# Substitutions in a minibinder against holo-[acyl-carrier-protein] synthase

Target, bacterial holo-[acyl-carrier-protein] synthase: MIKGIGIDIVRIARMEQAIARWGTPFLTRIFHPEEIAYSQRQARPGQHFSARFAAKEALLKSLQTGIGSGIAWREIVVRTAPNGAPRLDLQGKARCIAEARGVRQIYLSLSHDQDYAIAQVILEGENR

Starting design, an 86-residue minibinder: DKIAELFKAAKKLAEAIKNDKSREEILEAAEKFEKALKKLDEKEQKKLTKEEVAMVKELAELAKNEKNGKFTSLDRFLIIYVLFKQ

Modelled complex:
Amino acid sequence: MIKGIGIDIVRIARMEQAIARWGTPFLTRIFHPEEIAYSQRQARPGQHFSARFAAKEALLKSLQTGIGSGIAWREIVVRTAPNGAPRLDLQGKARCIAEARGVRQIYLSLSHDQDYAIAQVILEGENR
Amino acid sequence: DKIAELFKAAKKLAEAIKNDKSREEILEAAEKFEKALKKLDEKEQKKLTKEEVAMVKELAELAKNEKNGKFTSLDRFLIIYVLFKQ
């Protein structure tokens, strides 16, 4: 059963402007240290930060809870499998909320062009 | 004072966005912020700290994005981050 769907789009130049303006405190508020290390190693870090921001927002939309649920952005972690495929790893309160709603599987898809990064999240789980 | 009015208008814009007010209410708040910003001449703008200049630049970009239909979840995060320190 599909338990939720979320999508988000981020202008990469806007993310790059925000990073340049607000620096490390901004990054650490949103991203897990692993995500920062990965993104900073890439040819265009802002593209990867944008994709990860979009993934987190898409996850929050799919849960229909928003930030007010007490979920910290860093708890929604984008990891890369050995084959290069992105996936979501939920920690802390994000994990507890997803489990309480019967979510068994989380599907993540990322895409980008020169100007935008997009993420889609589908939550699958038990009938309830 | 004009600077106080500017940041008061900025806070009202952020609150309208945070509370999911109607598009008309958010546009009105954005226009009031831009009007308050235009009231500052160069001399008054020089009284702002570096941090306040960064905040005003961010808020101006956010207001522009709202008016042009380019406002995204990142813009919403940024106005809350900048003004409410979340």
């Amino acid at each position: 059963m599909i338990k939720g769907i979320g999508i988000d789009i981020v202008r990469i130049a806007r993310m790059e402007q925000a990073i340049a303006r607000w620096g490390t405190p901004f990054l650490t508020r949103i991203f897990h240290p692993e995500e920062i290390a990965y993104s900073q190693r890439q040819a265009r870090p802002g593209q990867h930060f944008s994709a990860r921001f979009a993934a987190k927002e898409a996850l929050l939309k799919s849960l229909q809870t928003g930030i007010g649920s007490g979920i910290a952005w860093r708890e929604i972690v984008v990891r890369t499998a050995p084959n290069g495929a992105p996936r979501l790893d939920l920690q802390g309160k994000a994990r507890c909320i997803a489990e309480a709603r019967g979510v068994r599987q989380i599907y993540l898809s990322l895409s980008h062009d020169q100007d935008y990064a997009i993420a889609q999240v589908i939550l699958e789980g038990e009938n309830r | 004072d004009k600077i106080a009015e500017l940041f008061k208008a900025a806070k009202k814009l952020a609150e309208a966005i945070k509370n999911d007010k109607s598009r008309e209410e958010i546009l009105e708040a954005a226009e009031k912020f831009e009007k308050a910003l235009k009231k500052l001449d160069e001399k008054e703008q020089k009284k702002l700290t570096k941090e306040e200049v960064a905040m005003v630049k961010e808020l101006a970009e956010l207001a522009k994005n709202e008016k042009n239909g380019k406002f995204t979840s990142l813009d919403r995060f940024l106005i809350i981050y900048v003004l409410f320190k979340q």

The target site paired a hydrophobic patch (Met15, Ala18, Trp22, Phe26, Ile30, Phe53, Trp73) with a basic edge (Arg11, Arg14, Arg21). In the starting design, binder helix 5 laid Leu74, Phe77, Leu78, Tyr81 and Val82 across the patch, while its Asp75 joined Glu58 and Glu61 of helix 4 in meeting the arginines. All structures and outcomes here were computed, and none came from an assay.

## Variant 1: p.Glu61Asp/p.Asn65Asp/p.Ser73Trp/p.Leu78Ala

With these four substitutions installed, the design was predicted to be a far inferior binder to the start. Binder Glu61 had paired with target Arg11, Ser73 had hydrogen-bonded to target Asp8, and Leu78 had rested on target Ala18 and Phe26. The variant could not be placed reliably. Crowding at 73 and a cavity at 78 were plausible causes, but neither was isolated.

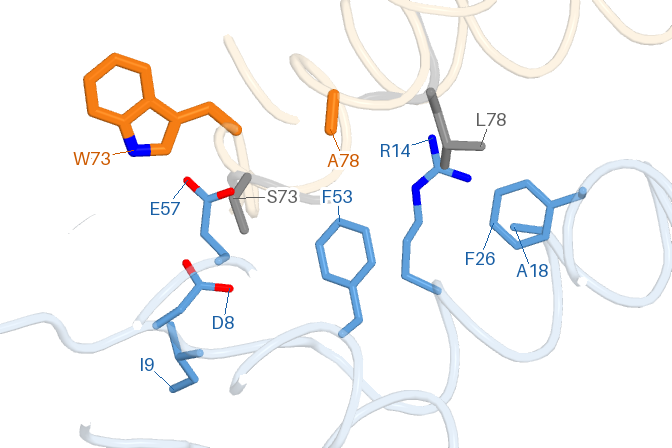
Close-up of p.Ser73Trp/p.Leu78Ala laid onto the earlier pose, with old side chains gray, new ones orange and target residues, including Asp8, Ala18, Phe26 and Glu57, blue. These views use one predicted model apiece and draw its polar contacts as dashes; the text follows the consensus of the predictions, so the two can differ.

## Variant 2: p.Glu58Asp

When p.Glu58Asp was introduced into the starting design, predicted binding weakened. Binder Glu58 had bridged target Arg14 and Arg21 and hydrogen-bonded to target Trp22. Of those polar links, aspartate kept only the one to Arg21, and binder Ala54 and Glu61 lost contacts too. In this setting, an acid shorter by one methylene apparently could not span both arginines.

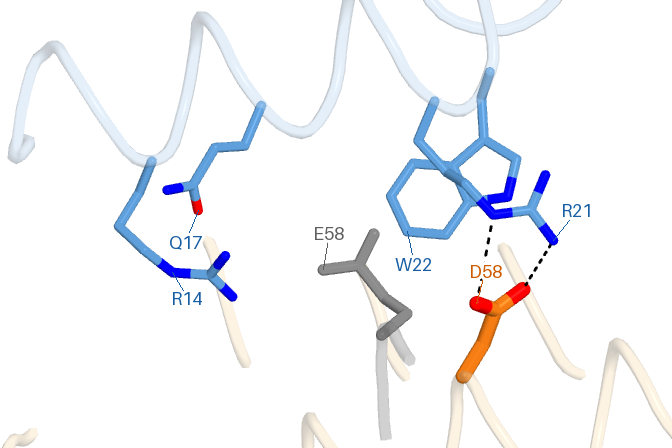
Close-up of p.Glu58Asp with target Arg14, Gln17, Arg21 and Trp22.

## Variant 3: p.Leu62Asp

As for p.Leu62Asp, this variant was predicted to bind far more loosely. Binder Leu62 had only grazed target Arg14, yet its replacement left no dependable binding mode. So slight a contact did not explain the loss; an added charge may have disturbed the binder's own packing.

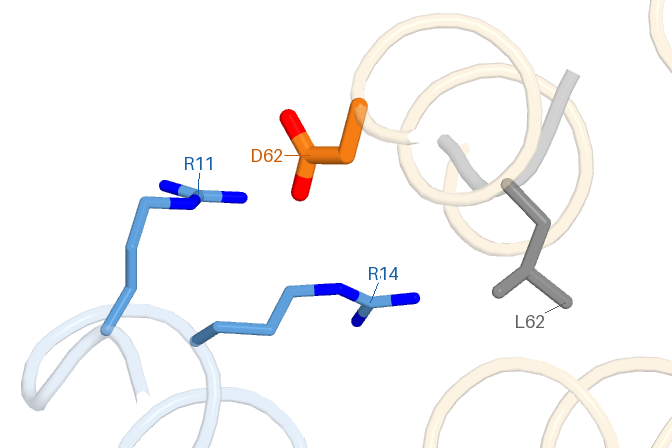
Close-up of p.Leu62Asp laid onto the earlier pose, with target Arg11 and Arg14.

## Variant 4: p.Glu58Ala/p.Glu61Lys/p.Leu78Met/p.Val82Gly

With this set installed, the modelled binder was much poorer and its placement uncertain. Both helix 4 acids that had paired with target arginines were gone, one replaced by a positive charge. Binder Leu78 and Val82, which had covered target Ala18, Phe26 and Trp22, changed as well, so charge and packing may both have suffered.

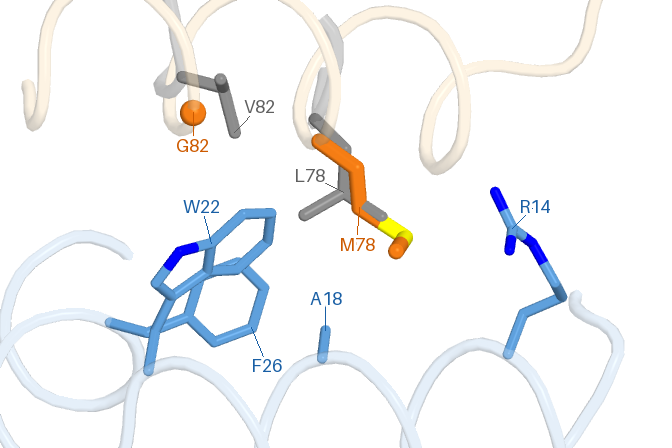
Close-up of p.Leu78Met/p.Val82Gly with target Arg14, Ala18, Trp22 and Phe26.

## Variant 5: p.Ala54Lys

When p.Ala54Lys was introduced, predicted binding improved. Binder Ala54 had sat against target Arg21 and Trp22. Lysine kept both contacts and added a hydrogen bond to the Arg21 backbone, probably because its long hydrocarbon stem could pack while its amine reached a carbonyl. This became the best design so far.

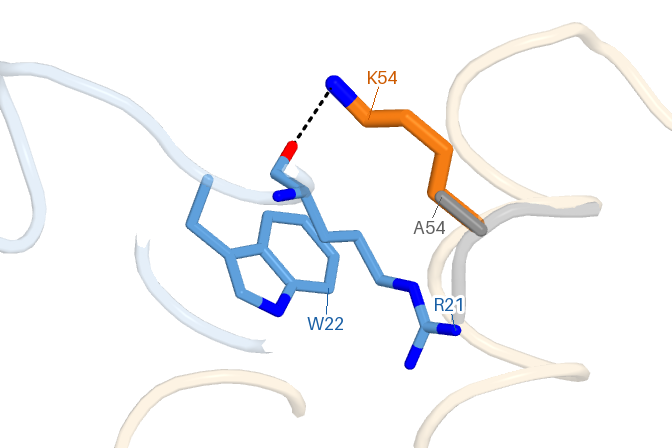
Close-up of p.Ala54Lys with target Arg21 and Trp22.

## Variant 6: p.Glu58Asp/p.Tyr81Trp/p.Lys85Gly

For this trio, the prediction was looser binding than the best design so far. Binder Asp58 held only target Arg21, and both Gly85 and Lys54 were left without their positions' earlier packing against target Trp22. Binder Trp81 reached target Pro25 but gave up tyrosine's hydrogen bond to the Phe26 backbone. The substitution at 58 had already hurt alone and probably contributed.

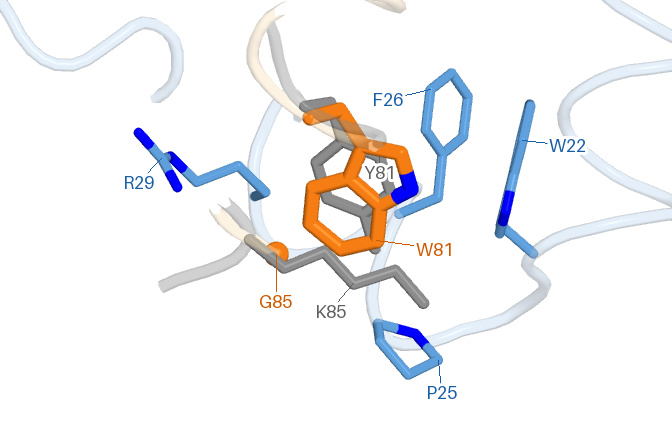
Close-up of p.Tyr81Trp/p.Lys85Gly with target Trp22, Pro25, Phe26 and Arg29.

## Variant 7: p.Lys54Arg/p.Glu58Tyr/p.Ser73Ala/p.Tyr81Trp

With these substitutions in place, the binder was predicted to be far inferior. Binder Arg54 and Tyr58 merely brushed target Arg21 and Arg14, respectively, and Ala73 had no hydroxyl to offer target Asp8. Binder Trp81 still lay on the patch and Arg76 gained a salt bridge to target Glu57, but these apparently could not offset the lost polar links.

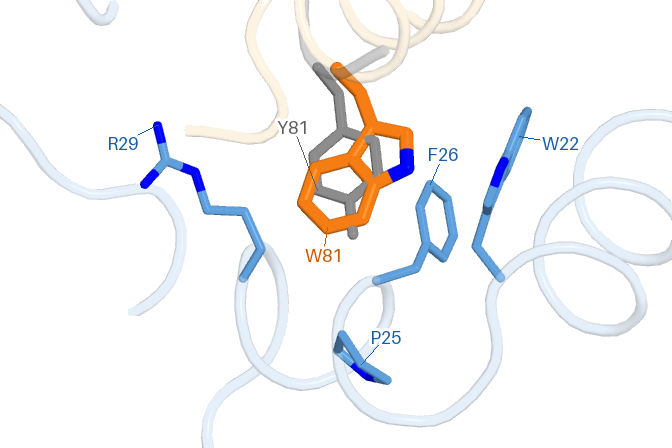
Close-up of p.Tyr81Trp with target Trp22, Pro25, Phe26 and Arg29.

## Variant 8: p.Glu58Asp

When p.Glu58Asp was introduced into the design now carrying Lys54, computed binding weakened. The shorter acid again kept its bridge to target Arg21 while losing the Arg14 bridge and the Trp22 hydrogen bond. Binder Lys54 also came away from target Trp22, and binder Gln86 from target Arg29.

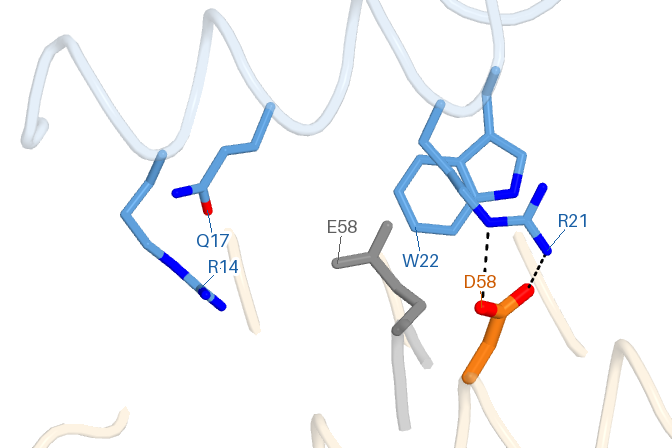
Close-up of p.Glu58Asp beside target Arg14, Gln17, Arg21 and Trp22.

## Variant 9: p.Glu61Met/p.Thr72Ser/p.Arg76Ile

As for this combination, much looser binding was predicted, with no trustworthy pose. In the best design so far, binder Glu61 leaned on target Arg14, while Thr72 and Arg76 only skimmed target Ile9 and Ile67. Removing an acid near the basic edge may have mattered, but these modest contacts did not account for so large a drop.

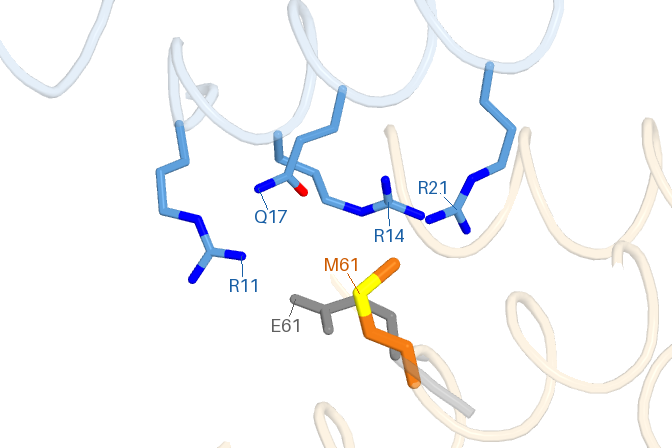
Close-up of p.Glu61Met with target Arg11, Arg14, Gln17 and Arg21.

## Variant 10: p.Met55Gln/p.Lys57Glu/p.Leu62Thr/p.Tyr81Trp

With these four installed, the design was predicted to be a superior binder, and all were carried forward. Binder Glu57 formed a salt bridge with target Arg21, where lysine had presented a like charge. Binder Thr62, small and neutral, hydrogen-bonded to target Arg14. Binder Trp81 traded a backbone hydrogen bond for wider coverage that included target Pro25, while Gln55 stayed at the fringe of target Trp22. The new polar links were plausible contributors, though no substitution could be credited alone.

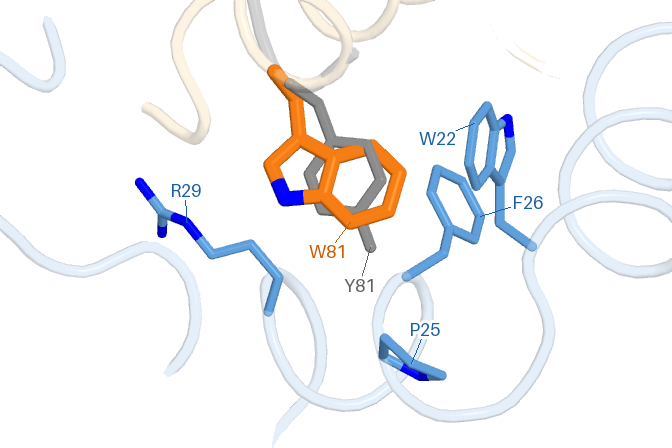
Close-up of p.Tyr81Trp beside target Trp22, Pro25, Phe26 and Arg29.

## Variant 11: p.Gln45Arg

When p.Gln45Arg was introduced, predicted binding was essentially unchanged. Neither side chain at this position in binder helix 3 made lasting contact with the target, and Gln45 was retained.

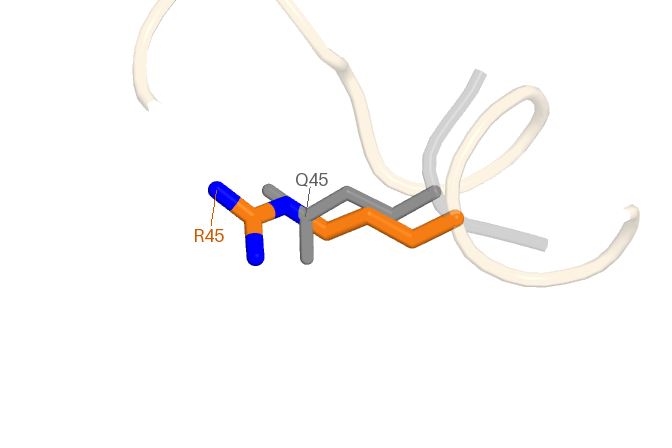
Close-up of p.Gln45Arg, with no target residue near enough to draw.

## Variant 12: p.Gln55Glu/p.Glu61Ile/p.Phe77Met

For these three substitutions, modelled binding was looser. Binder Ile61 still touched target Arg14 but lost the Arg11 salt bridge and the Gln17 contact. Binder Met77 stayed in the hydrophobic patch without reaching target Arg29, and Leu74 slipped off target Phe26. Position 55 remained marginal, so the lost charge pair and thinner packing were the likelier causes.

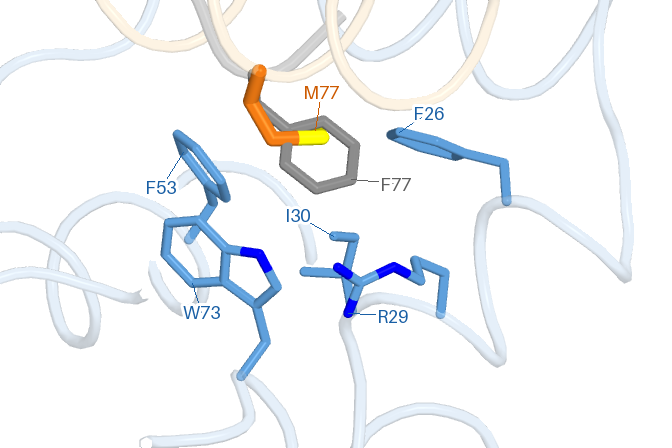
Close-up of p.Phe77Met with target Phe26, Arg29, Ile30, Phe53 and Trp73.

## Variant 13: p.Gln86Glu

With p.Gln86Glu installed, the binder was predicted to be equivalent. Its terminal residue, which had no stable contact in the best design so far, gained a backbone hydrogen bond to target Arg29. A bond at a flexible chain end may be worth little, and the substitution was not kept.

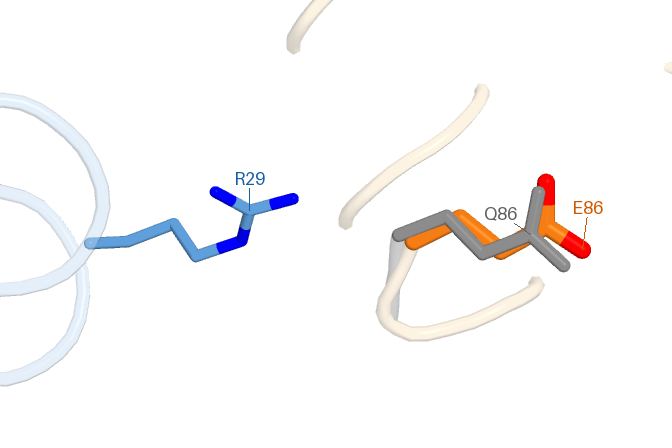
Close-up of p.Gln86Glu with target Arg29.

## Variant 14: p.Lys54Asn/p.Glu61Asp/p.Lys70Arg

When these substitutions were introduced, computed binding stayed about the same, and none was kept. Binder Asn54 reproduced lysine's contacts with target Arg21 and Trp22. Binder Asp61 exchanged the bridge to target Arg11 for one to Arg21 and a hydrogen bond to Gln17. Binder Arg70 settled against target Arg11 despite their like charges. Gains and costs may have cancelled.

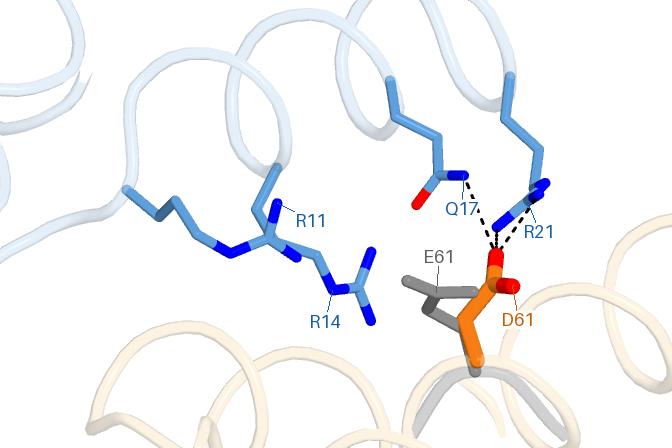
Close-up of p.Glu61Asp with target Arg11, Arg14, Gln17 and Arg21.

## Variant 15: p.Glu24Ala/p.Glu58Asp/p.Glu61Asp

As for this set, tighter binding was predicted, making it the best design so far. Binder Asp58 now bridged both target Arg14 and Arg21, hydrogen-bonded to Trp22 and added a backbone hydrogen bond to Arg14. Binder Asp61 turned from target Arg11 to bond with Gln17 and Arg21, Leu74 gained target Val10, and position 24 stayed out of contact.

Asp58 had twice been unfavorable alone. Its new neighbors in the binder (Glu57, Asp61 and Thr62) may have let the shorter acid sit closer to its partners, although the individual effects were not separated.

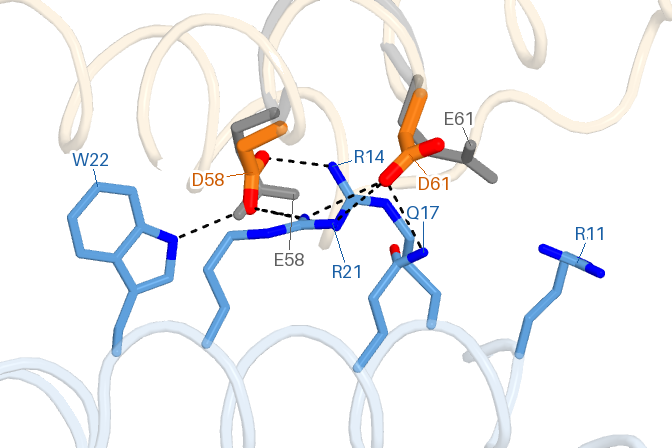
Close-up of p.Glu58Asp/p.Glu61Asp with target Arg11, Arg14, Gln17, Arg21 and Trp22.

## Variant 16: p.Leu37Tyr/p.Lys38Asn/p.Asn65Ser

With this trio installed, the design was predicted to be a far inferior binder. Binder Ser65 gained a hydrogen bond to target Arg11, while Lys54 lost its bond to the target Arg21 backbone. That exchange hardly explained the result. Binder positions 37 and 38 had no stable target contact before or after, so an indirect effect through helix 2 was possible.

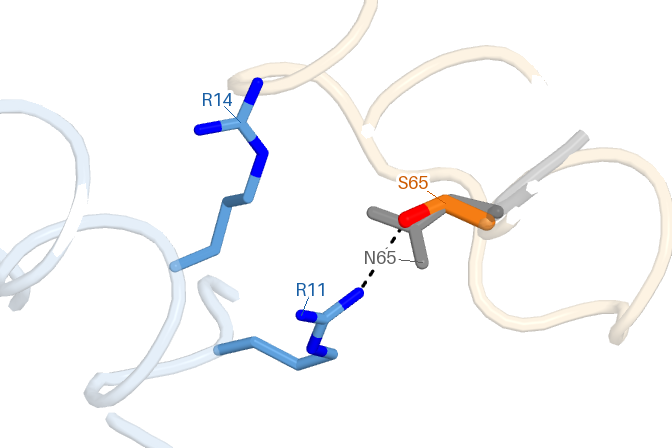
Close-up of p.Asn65Ser with target Arg11 and Arg14.

## Variant 17: p.Glu51Ile/p.Leu78Glu/p.Lys85Tyr

When these three were introduced, predicted binding weakened sharply and the pose shifted. Binder Leu78 had covered target Ala18 and Phe26, whereas glutamate engaged target Arg14, Arg21 and Trp22. Binder Lys54, Glu57 and Asp58 each lost a bond to those arginines, suggesting that the new acid competed with helix 4. Binder Ile51 lay out of contact, and Tyr85 met target Arg29.

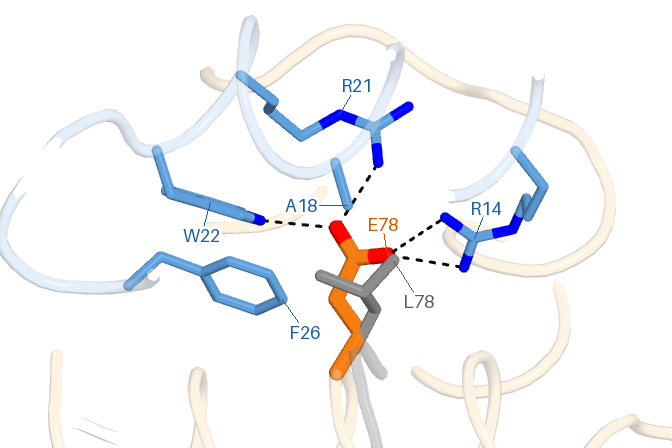
Close-up of p.Leu78Glu with target Arg14, Ala18, Arg21, Trp22 and Phe26.

## Variant 18: p.Lys54Gln/p.Thr62Gln/p.Trp81Ser

For this combination, far looser binding was predicted, and no reliable complex emerged. Binder Trp81 had spanned target Trp22, Pro25, Phe26 and Arg29, a surface that serine was presumably too small to cover. The hydrogen bonds from binder Lys54 and Thr62 to target Arg21 and Arg14 were put at risk at the same time.

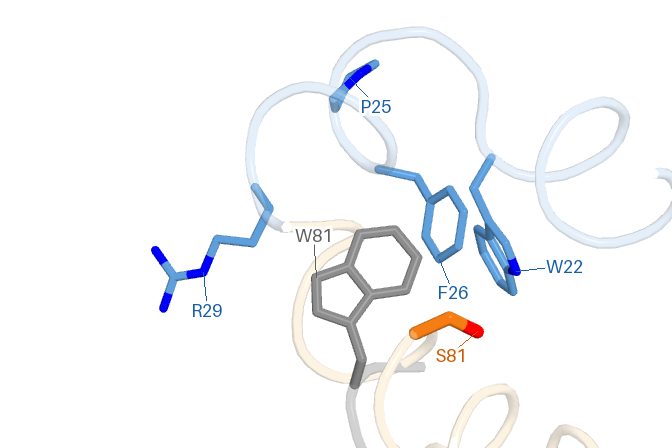
Close-up of p.Trp81Ser with target Trp22, Pro25, Phe26 and Arg29.

## Variant 19: p.Glu57Phe/p.Thr62Asn/p.Asp75Glu

With these substitutions installed, the modelled binder was much poorer and could not be positioned with confidence. Binder Glu57 had paired with target Arg21, while Thr62 and Asp75 had held target Arg14 from separate helices. Phenylalanine removed a charge, and the two milder changes may have spoiled the geometry around Arg14.

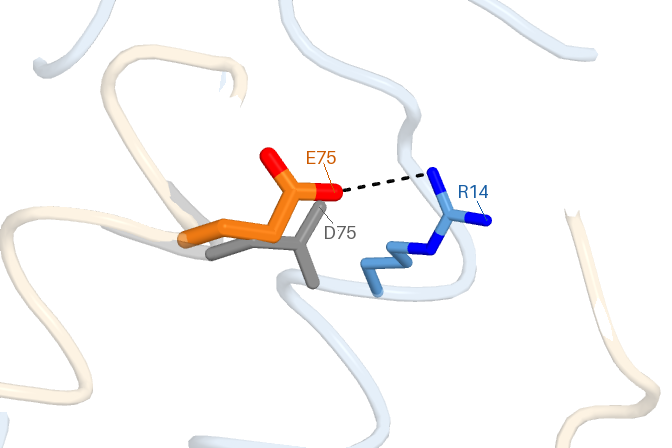
Close-up of p.Asp75Glu with target Arg14.

## The final design and what the target wanted

The overall best was variant 15: DKIAELFKAAKKLAEAIKNDKSRAEILEAAEKFEKALKKLDEKEQKKLTKEEVKQVEDLADTAKNEKNGKFTSLDRFLIIWVLFKQ

It carried p.Glu24Ala/p.Ala54Lys/p.Met55Gln/p.Lys57Glu/p.Glu58Asp/p.Glu61Asp/p.Leu62Thr/p.Tyr81Trp and was predicted to bind far better than the start, through a confidently modelled interface.

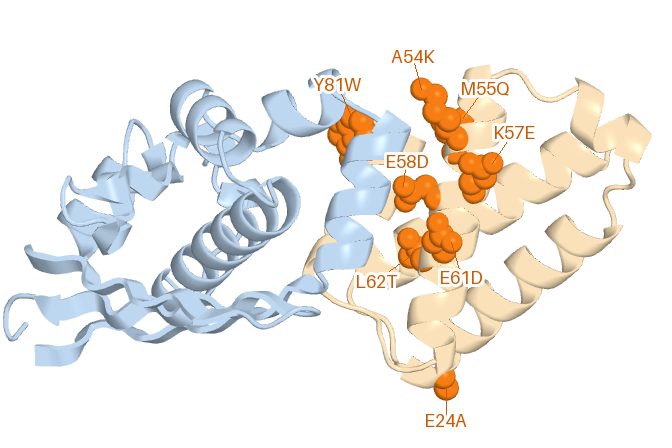
The whole final complex, with the target pale blue, the binder pale orange and side chains that differ from the start as orange spheres.

The predictions favored a hydrophobic face on binder helix 5: Leu74 and Phe77 around target Phe26 and Phe53, Leu78 over target Ala18, and a large aromatic at 81 with Val82 against target Trp22. Binder Ser73 and Asp75 added polar anchors to target Asp8 and Arg14. None of these positions was varied alone, so their roles were inferred from contacts and combined substitutions.

On binder helix 4, the predictions favored acids at 57, 58 and 61 around target Arg21, with 58 also reaching target Arg14 and Trp22; the suitable length at 58 depended on the rest of the design. They also favored threonine at 62 beside target Arg14, and a hydrogen-bond donor at 54 able to reach the target Arg21 backbone.

They disfavored aspartate at binder position 62, along with combinations that stripped acids from 57, 58 or 61, shrank or charged the hydrophobic face, or altered 37 and 38 away from the interface. A new contact was no guarantee of better predicted binding, particularly when established ones were lost with it.